Biochemist: A binder must bury greasy side chains without leaving polar groups stranded. How can a nanobody manage that on the DUF3509 domain-containing protein from Pseudomonadaceae?

The target is: MTTPITRNTAMRLASEAFVPYGCKVRSHEADDSFSLTVHDLQGQVVLSIENIQSTQYANPLRLAGVIGQARADLQRQGRNLDPWAMPFIPDPEVLPEAPPVY

The starting nanobody is: QVQLVESGGGLVQAGGSLRLSCTASGYTISSYIMAWYRQAPGKERELVAAITPQGLLIYADSVKGRFTISRDNTKNTVSLQMDSLKPEDTAVYYCNAFYFDLYSDDEEQFWGQGTQVTVSS

This is the structural model for those sequences.
Amino acid sequence: MTTPITRNTAMRLASEAFVPYGCKVRSHEADDSFSLTVHDLQGQVVLSIENIQSTQYANPLRLAGVIGQARADLQRQGRNLDPWAMPFIPDPEVLPEAPPVY
Amino acid sequence: QVQLVESGGGLVQAGGSLRLSCTASGYTISSYIMAWYRQAPGKERELVAAITPQGLLIYADSVKGRFTISRDNTKNTVSLQMDSLKPEDTAVYYCNAFYFDLYSDDEEQFWGQGTQVTVSS
Repeated sequence: MTTPITRNTAMRLASEAFVPYGCKVRSHEADDSFSLTVHDLQGQVVLSIENIQSTQYANPLRLAGVIGQARADLQRQGRNLDPWAMPFIPDPEVLPEAPPVY
Repeated sequence: QVQLVESGGGLVQAGGSLRLSCTASGYTISSYIMAWYRQAPGKERELVAAITPQGLLIYADSVKGRFTISRDNTKNTVSLQMDSLKPEDTAVYYCNAFYFDLYSDDEEQFWGQGTQVTVSS
């Protein structure tokens, strides 16, 4: 059985997704969201994503999409990132419904 | 208009290999998260592998090291190379295309009809 990604797990995964750059993650309890910022070696913020909600992080494909788009934004700035992959099986209850019977 | 067509399924002995392909028509897949799901009899459908437009890879732990997902945007195709197949890999495999934009509400999703993979002992 697979389990939806919790906010804390999503935050940990996201914090590891932008090596070698620094990444800070902040939780927001009121709406069960989190935010992240990526910093260069001088500590300057080079990417910021606010308000990543459970509808986006609990589904592994959506979380991978969020992280993938963020990584692409940094790569368009000319920044090289270490390889990163999503490490677990998604919960089918969070994923799209089964295909229709044909 | 948009259709996903799977191919490459079949019967294979344990330890063998199969390569599944999914070709999209009516639209380009370059902006979609492409994924393979599978559903065995009596089980819930599960994600097997996915690849984002940016090349980020996702694998289920049960297939990691044995299966390889890849995409070829010039052929509008996503593939799943399945090596070292086991009887527990027996399932219907479905191609899925999922688009969303981080900065807007746009999202779209399409499913293929599925292709049977049967691994005999």

Structural biologist: All structures and binding effects here are computed, with no experimental test. Numbering runs sequentially along each chain, not by an antibody scheme. Each step mutates the parent, the best design so far.

Biochemist: What about aspartate 101 to leucine, in the nanobody's CDR3?

Structural biologist: The starting design has no reliable pose, so Asp101 has no assignable partners. The mutation is expected to hurt and is dropped. The pose stays uncertain, leaving the cause unclear.

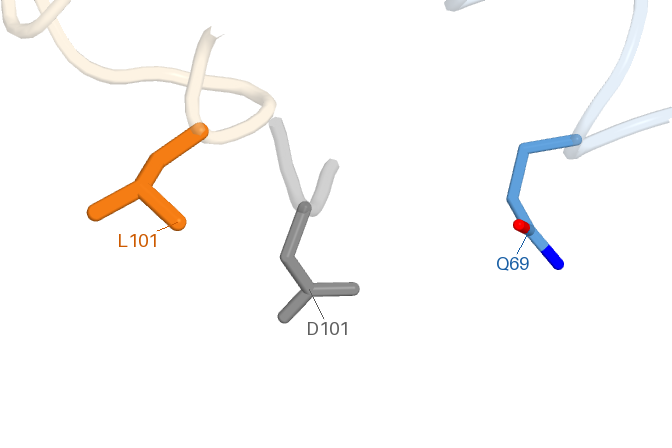
Aspartate 101 to leucine near target Gln69, with the old side chain gray, the new one orange and target residues blue. Here and below, any dashes link polar atoms that lie close in one sampled model; the discussion ignores those that don't recur across predictions.

Biochemist: Alanine 35 to serine, in CDR1?

Structural biologist: Ala35's contacts are likewise unknown. Predicted affinity hardly moves, so the parent stands. Ser35 grazes target Leu61, apparently gaining little from its hydroxyl.

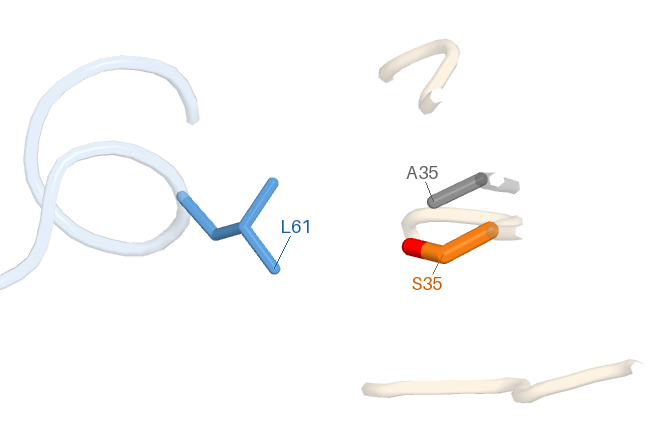
Alanine 35 to serine, with target Leu61.

Biochemist: And leucine 56 to threonine, in CDR2?

Structural biologist: Leu56 cannot yet be placed against the target. Threonine is expected to reduce affinity, so leucine stays. No clear pose emerges, though losing hydrophobic surface could be the cost.

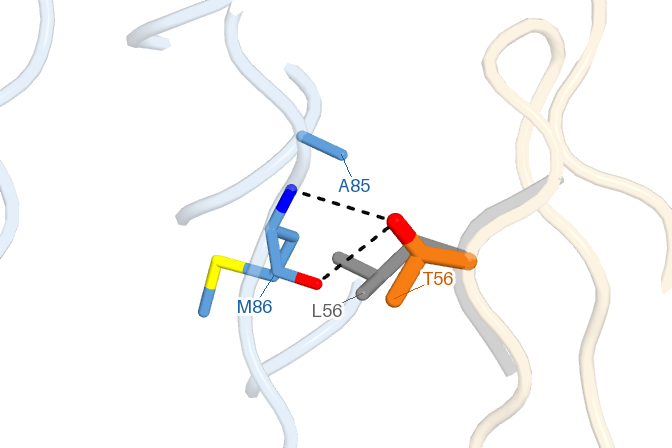
Leucine 56 to threonine near target Ala85 and Met86, with the old binder laid onto the new pose.

Biochemist: Isoleucine 58 to methionine, in the same loop?

Structural biologist: Ile58's partners are undefined too. No real change is expected, and the mutation is not kept. Exchanging one sizeable hydrophobic residue for another leaves the docking unresolved.

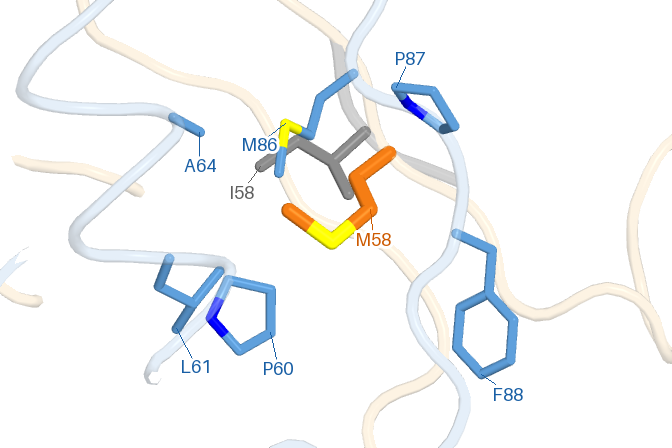
Isoleucine 58 to methionine, with target Pro60, Leu61, Ala64, Met86 and Phe88.

Biochemist: What does glutamine 54 to leucine do?

Structural biologist: Gln54, also in CDR2, has no dependable contacts. Leucine is expected to hurt and is discarded. With the pose still uncertain, I can only guess that this spot prefers a polar group.

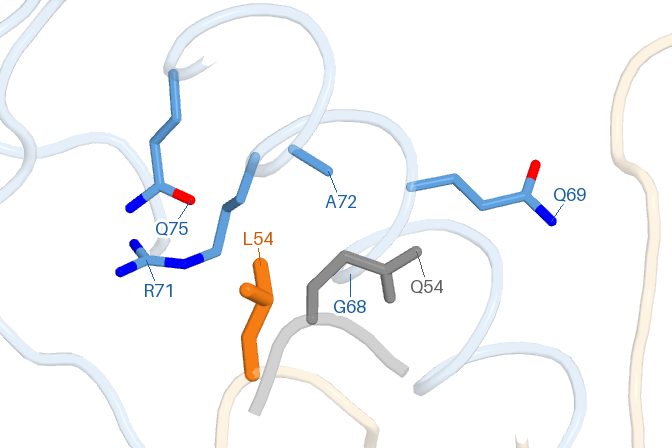
Glutamine 54 to leucine, with target Gly68, Gln69, Arg71 and Ala72.

Biochemist: And glutamine 54 to glutamate?

Structural biologist: From the same unplaced Gln54, this is expected to enhance affinity, and it becomes the parent. A credible pose appears, with Glu54 against Gly68 in a target helix. Glutamate keeps glutamine's shape but adds negative charge, which might suit the target's nearby Arg71, although no salt bridge is modelled.

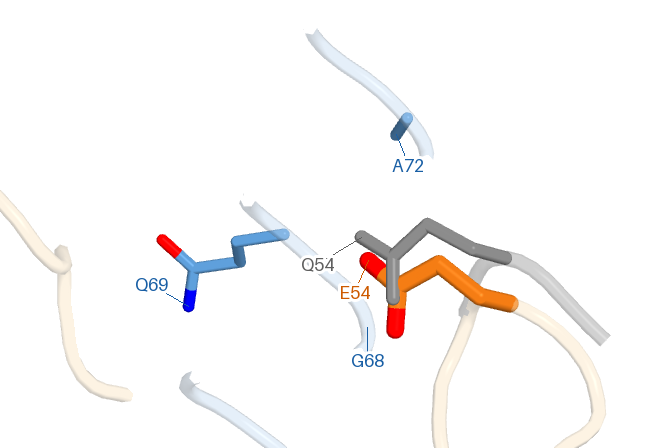
Glutamine 54 to glutamate, with target Gly68, Gln69 and Ala72.

Biochemist: Leucine 102 to phenylalanine, in CDR3?

Structural biologist: Leu102 rests on target Ile49, Val66 and Gln69, with a backbone hydrogen bond to Gln69. Phenylalanine is expected to reduce affinity and is left behind. The pose becomes unreliable, perhaps because a rigid ring fits poorly there.

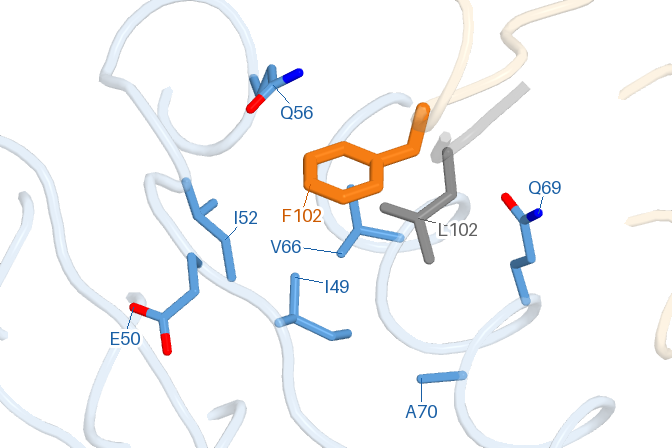
Leucine 102 to phenylalanine, with target Ile49, Gln56, Val66 and Gln69.

Biochemist: How about leucine 56 to serine?

Structural biologist: In this parent, Leu56 lies against target Trp84. Serine is expected to hurt badly, so leucine remains. The model loses its defined pose. Like threonine, serine is shorter and more polar, and probably cannot cover the indole ring as leucine does.

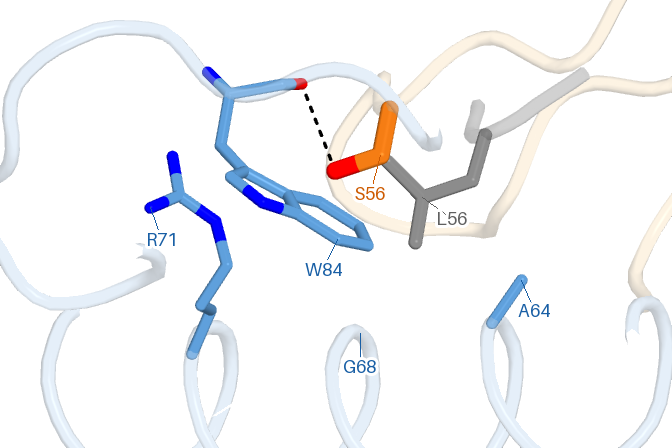
Leucine 56 to serine, with target Ala64, Gly68, Arg71 and Trp84.

Biochemist: Tyrosine 103 to serine?

Structural biologist: Tyr103, in CDR3, hydrogen-bonds to target Asp73. The mutation is expected to reduce affinity sharply and is rejected. No trustworthy pose remains. Serine also has a hydroxyl, but presumably lacks the reach, and the ring's bulk may matter too.

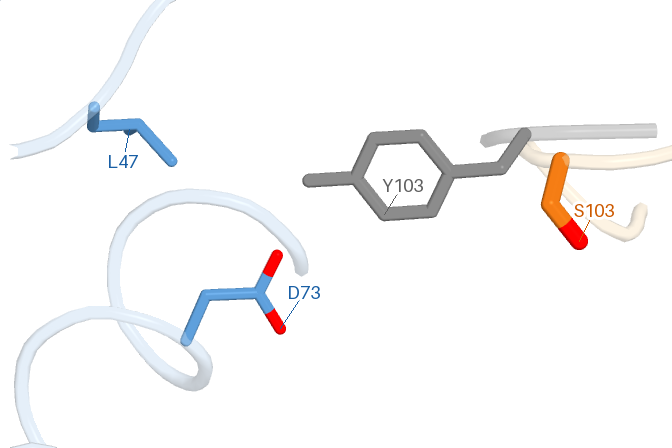
Tyrosine 103 to serine near target Leu47 and Asp73, with the variant laid onto the earlier design's pose.

Biochemist: What happens with glutamate 54 to lysine?

Structural biologist: Glu54 sits against target Gly68. Reversing its charge is expected to hurt severely, so glutamate stays. The docking turns uncertain. Taken with glutamine and leucine, this suggests a preference for negative charge, beyond mere polarity.

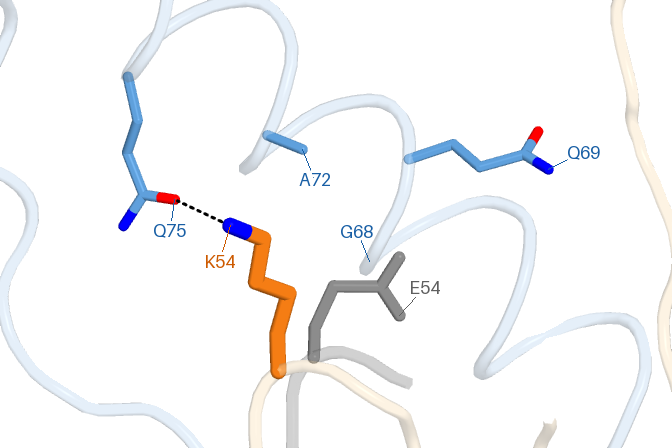
Glutamate 54 to lysine, with target Gly68, Gln69, Ala72 and Gln75.

Biochemist: Phenylalanine 98 to tryptophan, in CDR3?

Structural biologist: Phe98 leans on target Arg62. Tryptophan is expected to make little difference and is not adopted. The pose shifts: Trp98 touches target Leu61 as well as Arg62, and the nanobody's Glu54 reaches target Ala72. Either ring seems adequate, and extra contact need not improve predicted affinity.

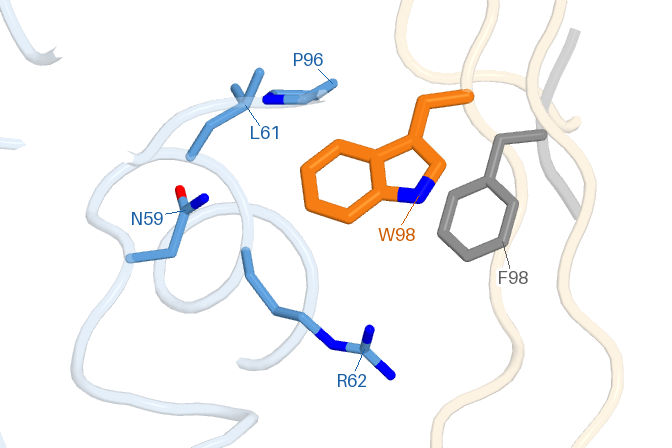
Phenylalanine 98 to tryptophan, with target Asn59, Leu61 and Arg62.

Biochemist: Alanine 50 to leucine, in CDR2?

Structural biologist: Ala50's methyl group meets target Leu61. Leucine is expected to hurt greatly, and the parent is unchanged. The pose is no longer dependable, plausibly because the larger side chain crowds Leu61.

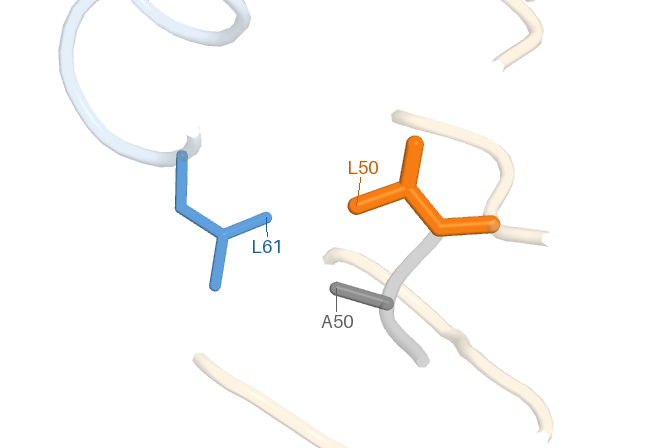
Alanine 50 to leucine, with target Leu61.

Biochemist: Alanine 35 to tryptophan?

Structural biologist: Ala35 just brushes that same Leu61. This step is expected to reduce affinity steeply and goes no further. The variant has no convincing pose. Since serine was tolerated earlier, size is the likely problem.

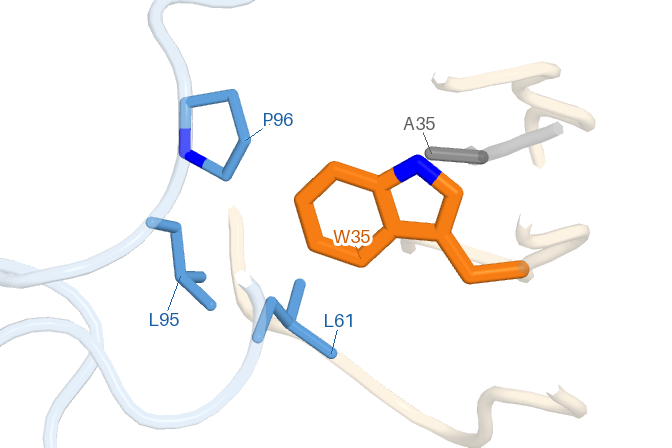
Alanine 35 to tryptophan, with target Leu61, Leu95 and Pro96.

Biochemist: And alanine 50 to valine?

Structural biologist: Ala50 again starts against target Leu61. Valine, too, is expected to hurt heavily, so alanine is retained. The pose is lost, suggesting that even two extra methyl groups exceed the available room.

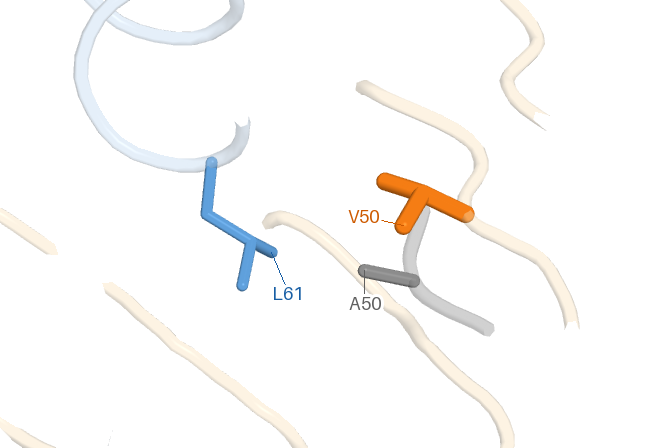
Alanine 50 to valine, with target Leu61.

Biochemist: What about isoleucine 58 to glycine?

Structural biologist: Ile58 contacts target Leu61, Ala64 and Met86. Removing its side chain is expected to enhance affinity greatly, giving a new parent. Gly58 only skims target Met86 and Phe88, but the pose shifts. The nanobody's Ala35 settles onto Leu61, and its framework Leu47 onto Pro60 and Phe88. Meanwhile its Ala50 leaves Leu61, and its Tyr59 and Lys64 stop packing against Phe88. Isoleucine's bulk may have obstructed a better fit, which methionine would not have relieved. Glycine's flexibility could also contribute.

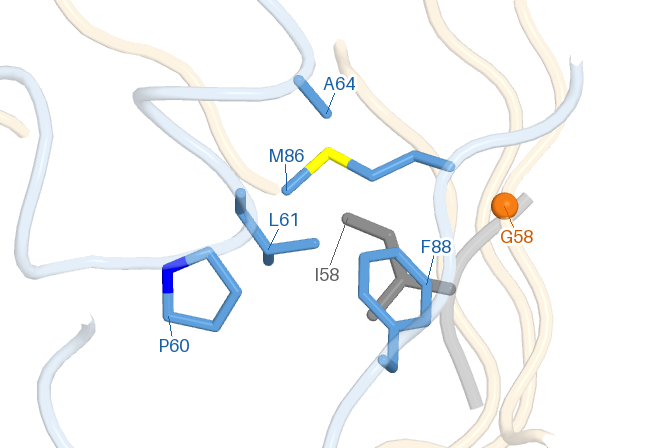
Isoleucine 58 to glycine, with target Pro60, Leu61, Ala64, Met86 and Phe88.

Biochemist: Leucine 102 to lysine?

Structural biologist: Leu102 now makes only glancing contact with target Gln56, Val66 and Gln69. Lysine is expected to help and is carried forward. Lys102 lies against Gln56, while the nanobody's Phe100 loses contact with target Gly65. A flexible chain with a charged tip may suit this polar neighbor, though the contacts don't fully explain the gain.

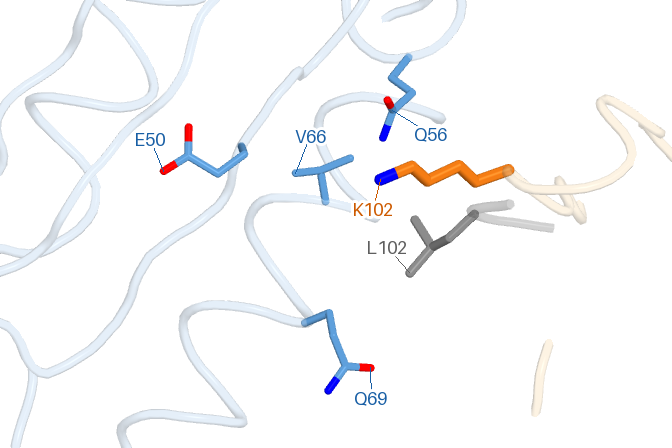
Leucine 102 to lysine, with target Glu50, Gln56, Val66 and Gln69.

Biochemist: Which design comes out best overall?

Structural biologist: The one combining Glu54, Gly58 and Lys102. It has a confidently modelled interface and is expected to bind far better than the start.

Its sequence is: QVQLVESGGGLVQAGGSLRLSCTASGYTISSYIMAWYRQAPGKERELVAAITPEGLLGYADSVKGRFTISRDNTKNTVSLQMDSLKPEDTAVYYCNAFYFDKYSDDEEQFWGQGTQVTVSS

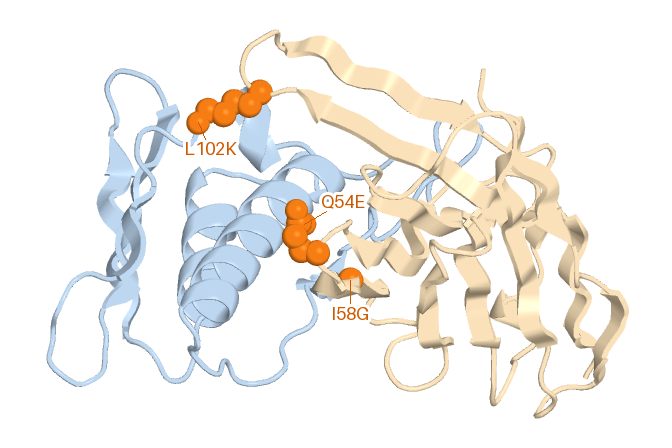
The whole final complex, with the target pale blue, the nanobody pale orange and side chains that differ from the start as orange spheres.

Biochemist: So what does this target want from a binder?

Structural biologist: The predictions favor hydrophobic cover for target Leu61, supplied by the nanobody's Ile33, Ala35, Leu47 and Phe98. Target Arg62 takes the rings of Phe98 and Phe100, plus a salt bridge from Glu107. Further along that helix, the nanobody's Leu56 covers Ala64, Ile67 and Gly68, along with Trp84 in a nearby loop. Leu57 and Tyr59 pair backbone to backbone with the target strand carrying Met86 and Phe88. Several of these contacts were never probed by mutation.

The favored side chains are an acid at nanobody position 54, leucine at 56, an aromatic at 98, lysine at 102, and small residues at 35, 50 and 58. Asp101 and Tyr103 look worth keeping, although neither is among the final contacts. The models argue against bulk at 35, 50 or 58, leucine or lysine at 54, short polar residues at 56, and phenylalanine at 102.